# Side-chain replacements in a minibinder against an Anolis carolinensis protein

The target was the reverse transcriptase zinc-binding domain-containing protein from Anolis carolinensis, or possibly one domain of it: MRILKNISIRIKENYYKVVWRWYLTPIRLNQIDKKYSKKCWRGCQENGTYIHMWWSCKYVQKFWENVFKEIKGITKIEIIGRPEIALLSFMDNIQVSKELKELIANLLTAARLLIAKKWKATILLVNL

The starting design was a 63-residue minibinder with three helices: MSLIEMFGSGDPEHMEFVEYNIRELEEISERVEREGAEEDTREAVRLHVSRLKGVREIIRKLN

Folding the sequences together gives this model.
Amino acid sequence: MRILKNISIRIKENYYKVVWRWYLTPIRLNQIDKKYSKKCWRGCQENGTYIHMWWSCKYVQKFWENVFKEIKGITKIEIIGRPEIALLSFMDNIQVSKELKELIANLLTAARLLIAKKWKATILLVNL
Amino acid sequence: MSLIEMFGSGDPEHMEFVEYNIRELEEISERVEREGAEEDTREAVRLHVSRLKGVREIIRKLN
């Protein structure tokens, strides 16, 4: 939660509570039942925290690199990948048209859905 | 595979997953509006609904 507090406490914390809380992480699943490992489900041996699963894991970082490269190809706008941009679509400091911001925000949302889709498939394998 | 290639592949699971998330979030939106949640919370939920619908339109245009 510390990274969200460093960006914008009020709006980002509410967004986090509503949108991101419903995805279980390995750490949270281990807290519910100790028979489940707290390690990243992708096999990278790091603890599966929220920030790890969505941003810092080496496999998901490779995915984000490709996403930002694709956004540059589509929009001709180079965006330096940061967690607040990738996870929250926070682009107030980027000087582009409203229409491009909406397109980029939708592309970033689509990227997060792909991570969530693979996440759901992994959770289904674990649940029973 | 790129983001556009994944969503443009014609795999119906992508659209089904987006529509599932829209339905779930719209139910949450109705609840937070009915219960009179804080305006920032209601705005955040409305924004995410709008973003998911934007993704749905991208998938429709790619397929």

The site was mostly helical. Binder helix 1 lay against target E70, A110 and L114, helix 2 reached target W22, L113 and K117, and helix 3 ran past target R10, Y15, N106 and T109. Nothing was measured in a lab: the structures and all outcomes came from computed predictions of the interface. Each candidate was made from the working design, the best one so far, and compared with it.

## Helices 2 and 3 around target T109 and L113

Replacing R with M at position 51, in binder helix 3, was predicted to weaken binding. The arginine had rested against target A105 and T109, close to the like charge of target R112. Methionine removed that charge, but the candidate could not be placed reliably on the target, so its contacts offered no explanation. Arginine stayed.

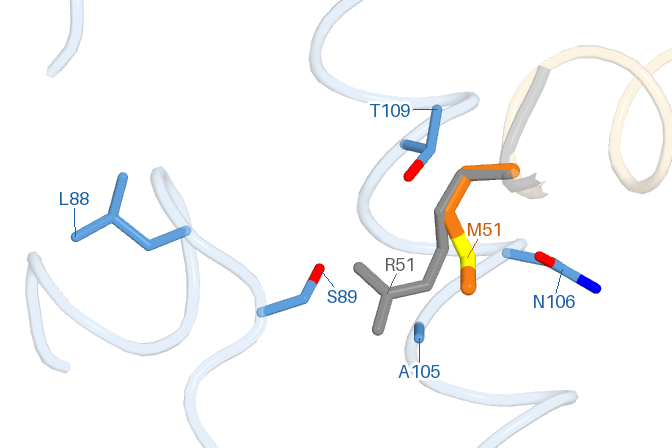
R to M at position 51, overlaid on the earlier pose near target A105 and T109, with the old side chain gray, the new one orange and target residues blue. Only one of the repeated predictions is pictured each time, with dashes for its possible hydrogen bonds; the text counts only contacts that most of the models share.

I to L at position 28, in helix 2, was predicted to strengthen binding and entered the working design. Neither side chain held a consistent target contact. Elsewhere, binder R51 was no longer close to target R112, and binder I4 lost its packing against target E70. Leucine generally suits a helix better than isoleucine, so the benefit may have been indirect.

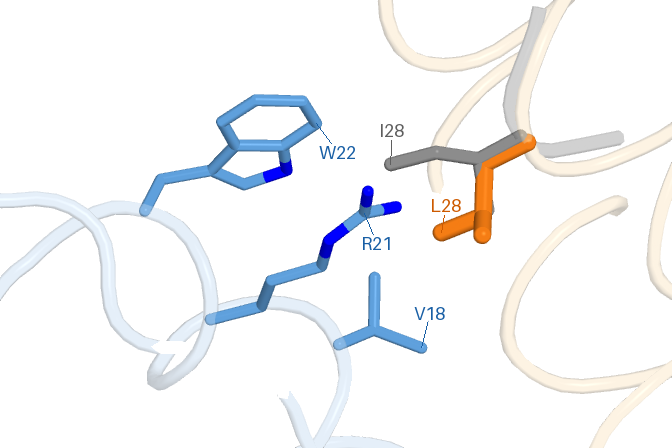
I to L at position 28, with target V18, R21 and W22.

A candidate combining E to D at position 13 and L to A at position 52 was predicted to weaken binding greatly and was dropped. Binder E13, in helix 2, had formed a salt bridge with target K117, while L52, in helix 3, had covered target L113. Shorter side chains could have compromised either interaction, but no dependable pose emerged and neither replacement was tried alone.

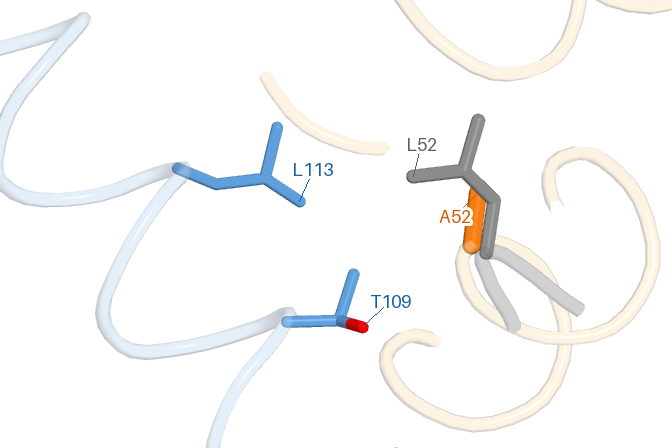
L to A at position 52, with target T109 and L113.

V to M at position 55 also weakened predicted binding sharply, so valine was retained. From helix 3, it had nestled against target T109, A110 and L113. The longer methionine may not have fitted there, although the modelled complex was too uncertain to show it.

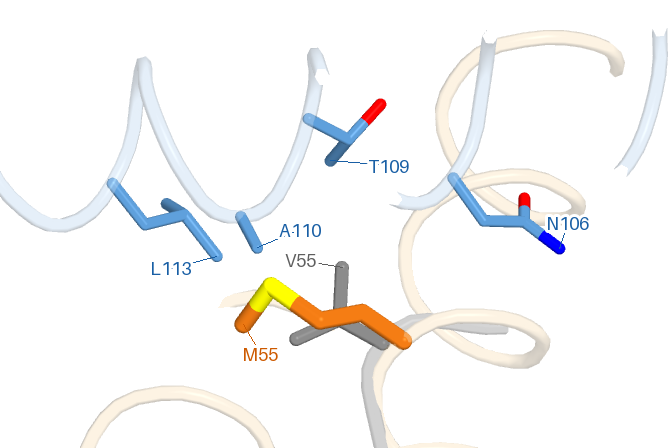
V to M at position 55, with target T109, A110 and L113.

Pairing R to L at position 51 with V to L at position 55 was predicted to weaken binding severely. Both original residues had touched target T109, and the candidate had no trustworthy placement. The loss could not be assigned to either leucine, and neither was kept.

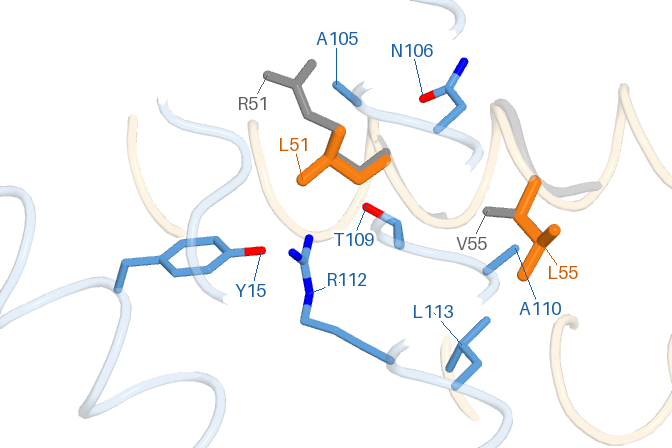
R to L at position 51 and V to L at position 55, overlaid on the earlier pose near target A105, T109 and L113.

## The patch at target L114 and the polar edges

With H to L at position 14, in helix 2, binding was predicted to strengthen, and the leucine was carried forward. Histidine had hydrogen-bonded to target K117, whereas leucine lay against both L114 and K117. Lysine has a long hydrocarbon stem, so this patch plausibly suited a nonpolar partner. Binder L3 also gained contact with target L107 and binder N21 with target L113, while binder R51 again came near target R112.

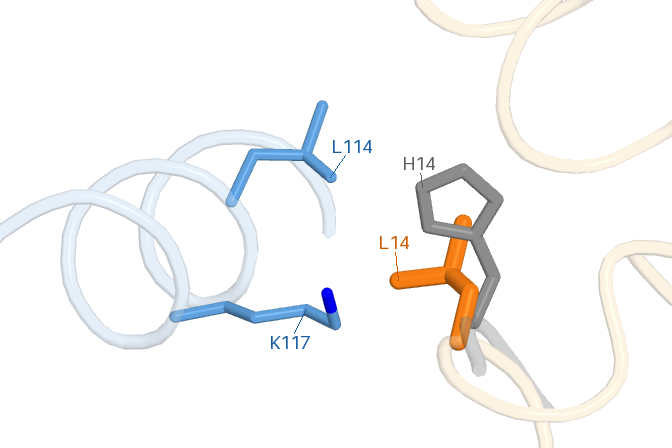
H to L at position 14, with target L114 and K117.

I to T at position 4, in helix 1, left predicted binding about the same. The backbone hydrogen bond to target E70 survived, while packing against target I74 gave way to a further hydrogen bond with E70. The exchange appeared roughly even, and the working design kept isoleucine.

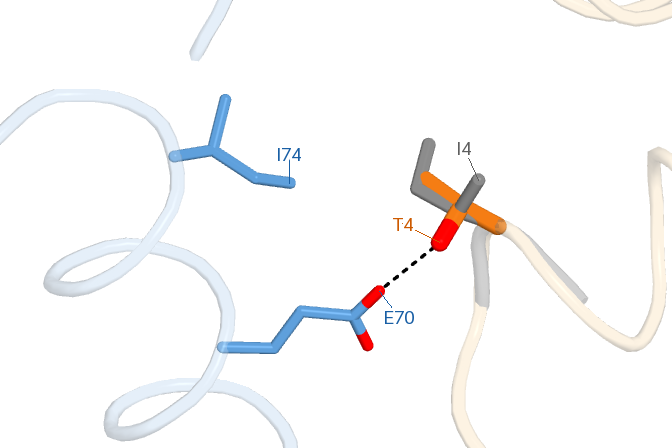
I to T at position 4, with target E70 and I74.

T to N at position 41, in helix 3, made no appreciable difference to predicted binding and was not adopted. Both small polar residues only grazed target N14 in this comparison, which probably left little to gain or lose.

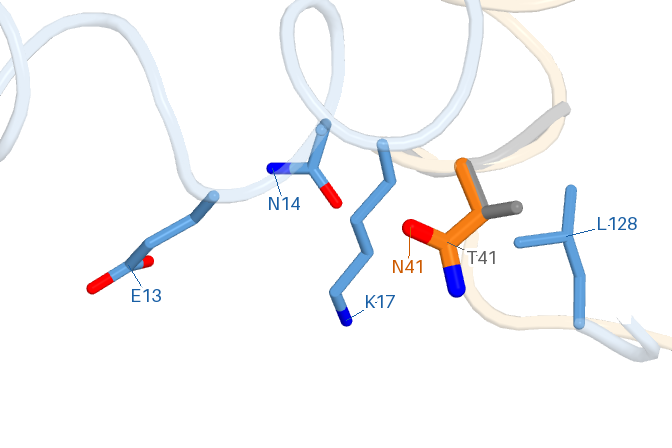
T to N at position 41, with target E13, N14 and K17.

F to L at position 7, in helix 1, was predicted to strengthen binding and joined the working design. Both residues touched target A110 and L114, so the local contacts did not explain the gain. The smaller leucine may have let the binder settle differently: binder D11 gained a salt bridge with target K117, and binder R51 a hydrogen bond to the backbone of target S89. Meanwhile, binder N21 lost contact with target L113, and R51 with target A105.

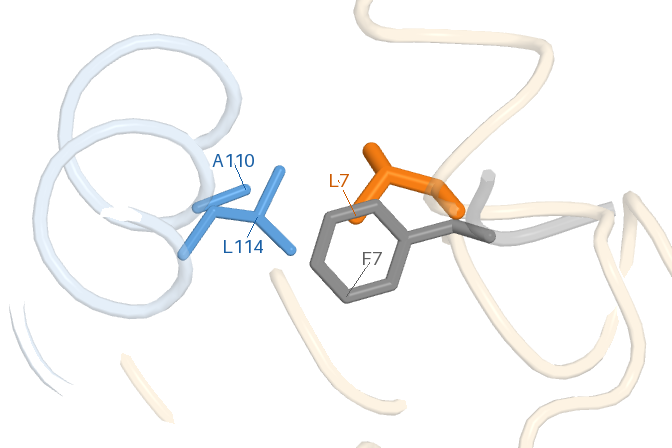
F to L at position 7, with target A110 and L114.

## Helix 3 beside target Y15

L to F at position 47 was predicted to weaken binding and was discarded. Leucine had leaned on target Y15, but phenylalanine found no lasting partner. Binder R51 also lost its hydrogen bonds to target Y15 and the L88 backbone, engaging target A105 and N106 instead, and binder T41 lost a hydrogen bond to target N14. The bulkier ring apparently disturbed its polar neighbours.

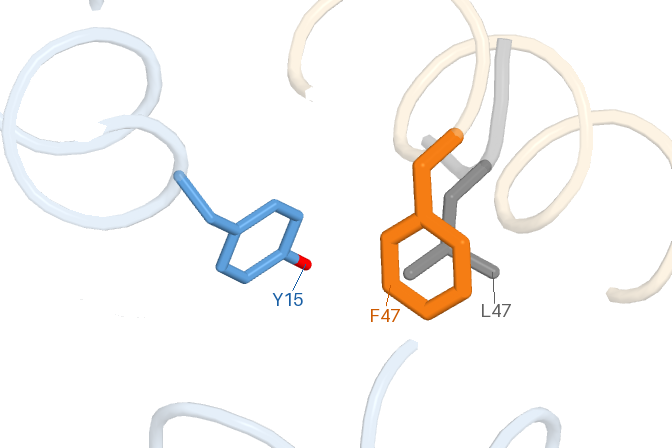
L to F at position 47, with target Y15.

For R to A at position 51, the prediction was much weaker binding. In the working design, arginine lay against target Y15, S89 and T109, hydrogen-bonding to Y15 and the backbone of L88 and S89. Alanine retained only the T109 contact, and binder L47 lost its hold on target Y15. Arginine stayed, its network seemingly worth more than any repulsion from target R112.

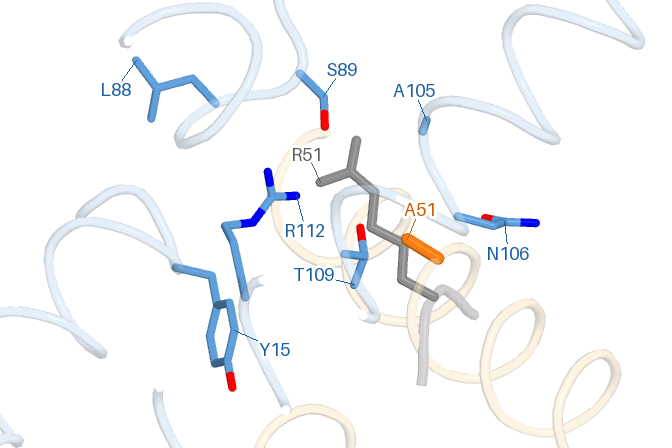
R to A at position 51, with target Y15, L88, S89 and T109.

R to G at position 51 was likewise predicted to weaken binding greatly and was rejected. Glycine made none of arginine's hydrogen bonds and merely brushed target N106 and T109. Binder L47 lost its packing on target Y15, and binder H48 its hydrogen bond there. Glycine's flexibility may have added a cost, but the alanine result suggested that losing the long side chain was enough.

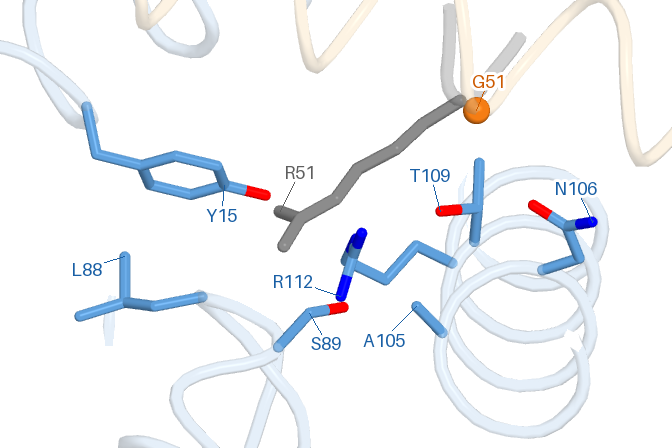
R to G at position 51, with target Y15, N106 and T109.

## The faces along target L113, L114, V18 and W22

F to V at position 17, in helix 2, was predicted to weaken binding, so phenylalanine remained. Its ring had spanned target L113, A116, K117 and K120, whereas valine scarcely reached L113. Binder V55 also lost contact with target L113. Nonpolar character alone seemed insufficient without the size to cover this surface.

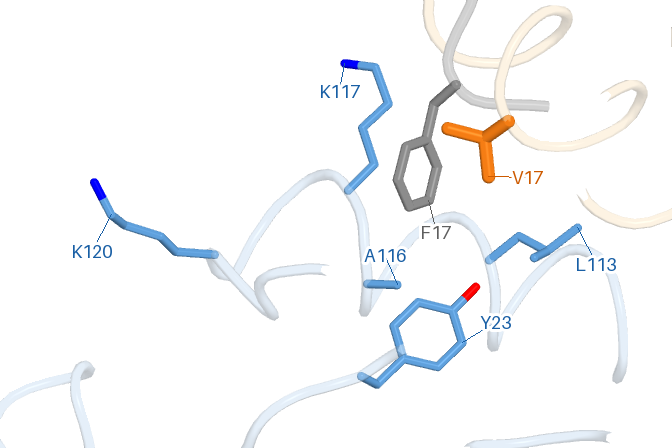
F to V at position 17, with target L113, A116, K117 and K120.

Predicted binding was essentially unchanged by H to Q at position 48, in helix 3. Glutamine reproduced histidine's hydrogen bond to target Y15 and its packing against Y15 and V18, consistent with their similar reach and polarity. Histidine was kept.

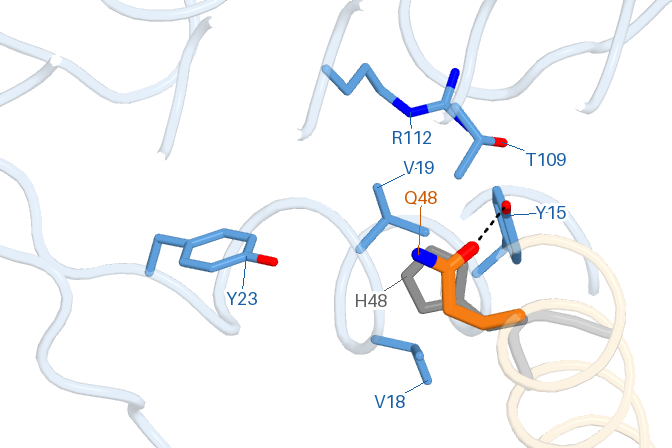
H to Q at position 48, with target Y15 and V18.

L to I at position 7 weakened predicted binding, and leucine stayed. Both isomers reached from helix 1 to target A110 and L114, although binder I58 lost contact with target L107 in the candidate. Branching nearer the backbone may have altered how the helices sat, but the local contacts did not distinguish the two.

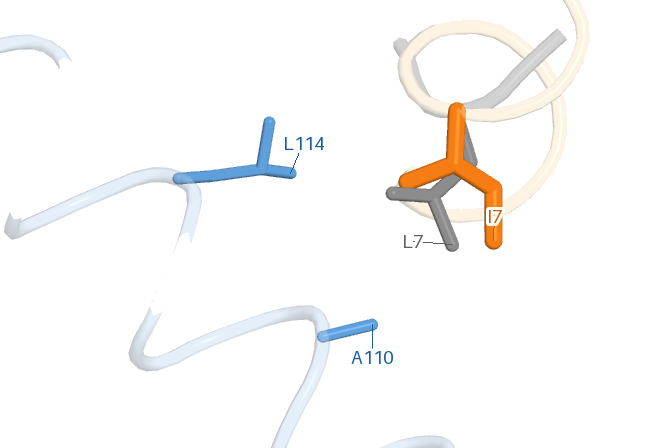
L to I at position 7, with target A110 and L114.

Together, M to Q at position 6 and L to A at position 25 were predicted to strengthen binding, and both were carried forward. In helix 1, glutamine kept methionine's contact with target L114 but not F63. In helix 2, alanine still touched target W22. Binder L3 gained target V67 and A110, and binder N21 regained target L113, while contacts lost included binder L7 with target L114 and the hydrogen bond from binder H48 to target Y15. The interface may have seated better overall, but neither replacement could be credited alone.

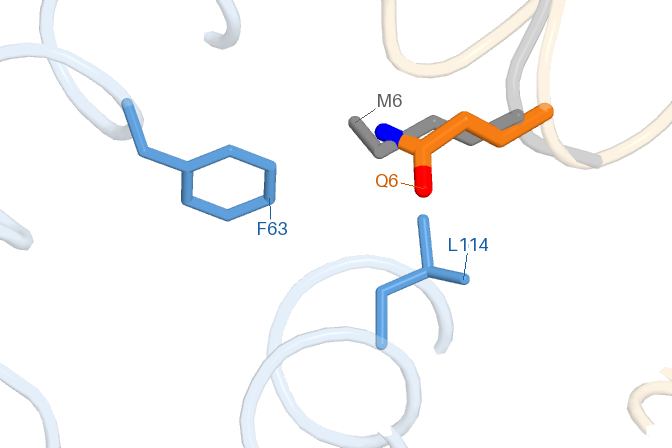
M to Q at position 6, with target F63 and L114.

## Between target R112 and the L88–S89 backbone

L to I at position 28 combined with R to L at position 51 was predicted to weaken binding and was set aside. Binder I28 kept leucine's contact with target L128 and added W22. Binder L51 lay against target Y15, A105 and T109 but lacked arginine's hydrogen bonds. Either replacement could have contributed, especially as isoleucine had already ranked below leucine at position 28.

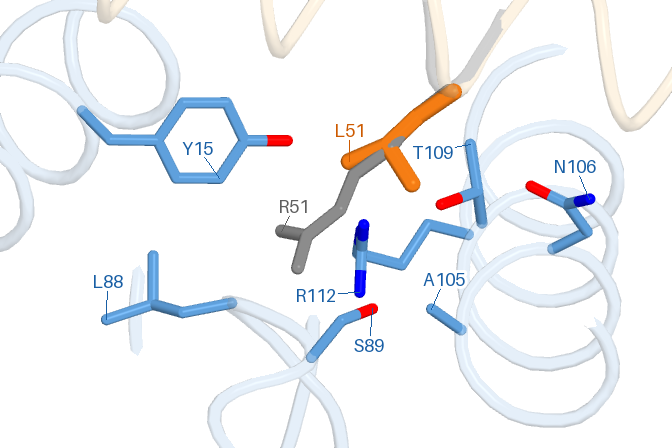
R to L at position 51, with target Y15, A105 and T109.

R to I at position 51 was predicted to weaken binding by a wide margin and was not kept. Isoleucine preserved packing against target Y15 and T109, but its side chain could not hydrogen-bond to Y15 or the L88 and S89 backbone. Nonpolar contact was apparently no substitute for those bonds.

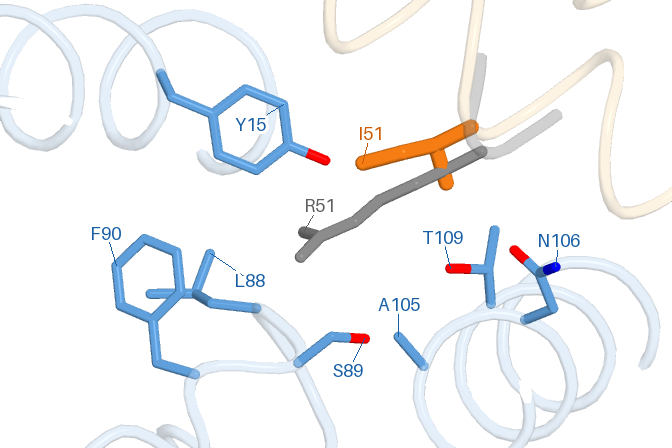
R to I at position 51, with target Y15, L88, S89 and T109.

R to E at position 51 weakened predicted binding, leaving the working design unchanged. Glutamate formed a salt bridge with target R112, hydrogen-bonded to T109 and touched A105, yet gave up arginine's bonds to target Y15, L88 and S89. Matching the nearby charge seemed less valuable than donating hydrogen bonds to that backbone.

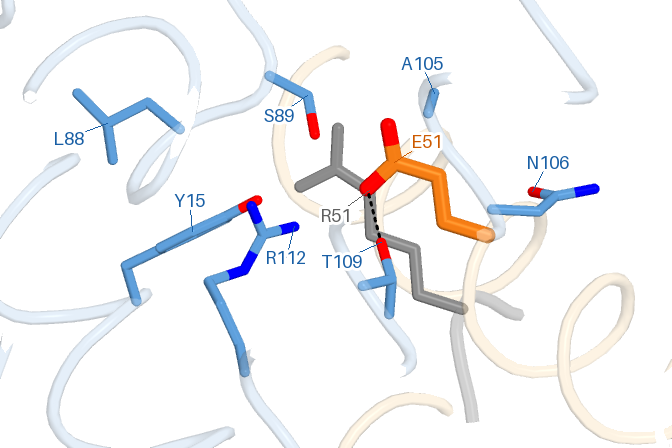
R to E at position 51, with target Y15, S89, T109 and R112.

## The whole interface

The best design carried M to Q at position 6, F to L at position 7, H to L at position 14, L to A at position 25 and I to L at position 28. It was predicted to bind far more strongly than the start, with a confidently modelled interface.

Its sequence was: MSLIEQLGSGDPELMEFVEYNIREAEELSERVEREGAEEDTREAVRLHVSRLKGVREIIRKLN

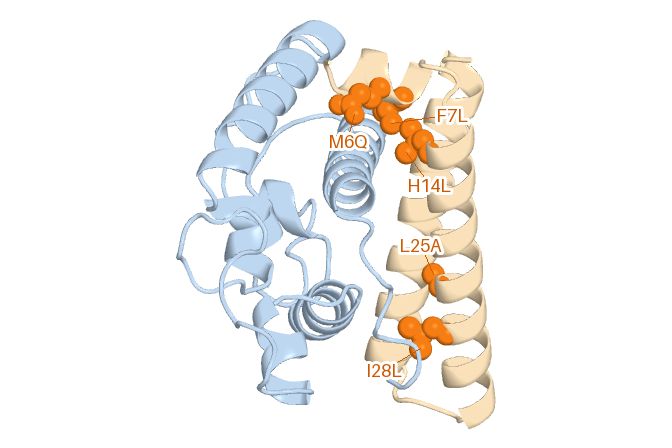
The final complex, with the target pale blue, the binder pale orange and side chains that differ from the start as orange spheres.

The predictions favored well-fitted nonpolar side chains along the target helix from T109 to K117: leucine at binder positions 7 and 14, a broad ring at 17 and compact valine at 55. Binder L3, L52 and I58 also lined the interface, and binder D11 and D40 paired with target K117 and R10, though none was varied alone. Leucine was preferred at binder position 28, while Q6 and A25 were supported only as a pair.

Around target Y15, the predictions favored leucine at binder position 47 and, above all, arginine at 51, which reached the target's L88 and S89 backbone despite the nearby positive charge. Binder positions 4, 41 and 48 tolerated the polar alternatives tried. The changes to avoid were short, nonpolar or acidic residues at 51, extra bulk at 47 or 55, a small side chain at 17, isoleucine at 7 or 28, and shortening 13 and 52 together.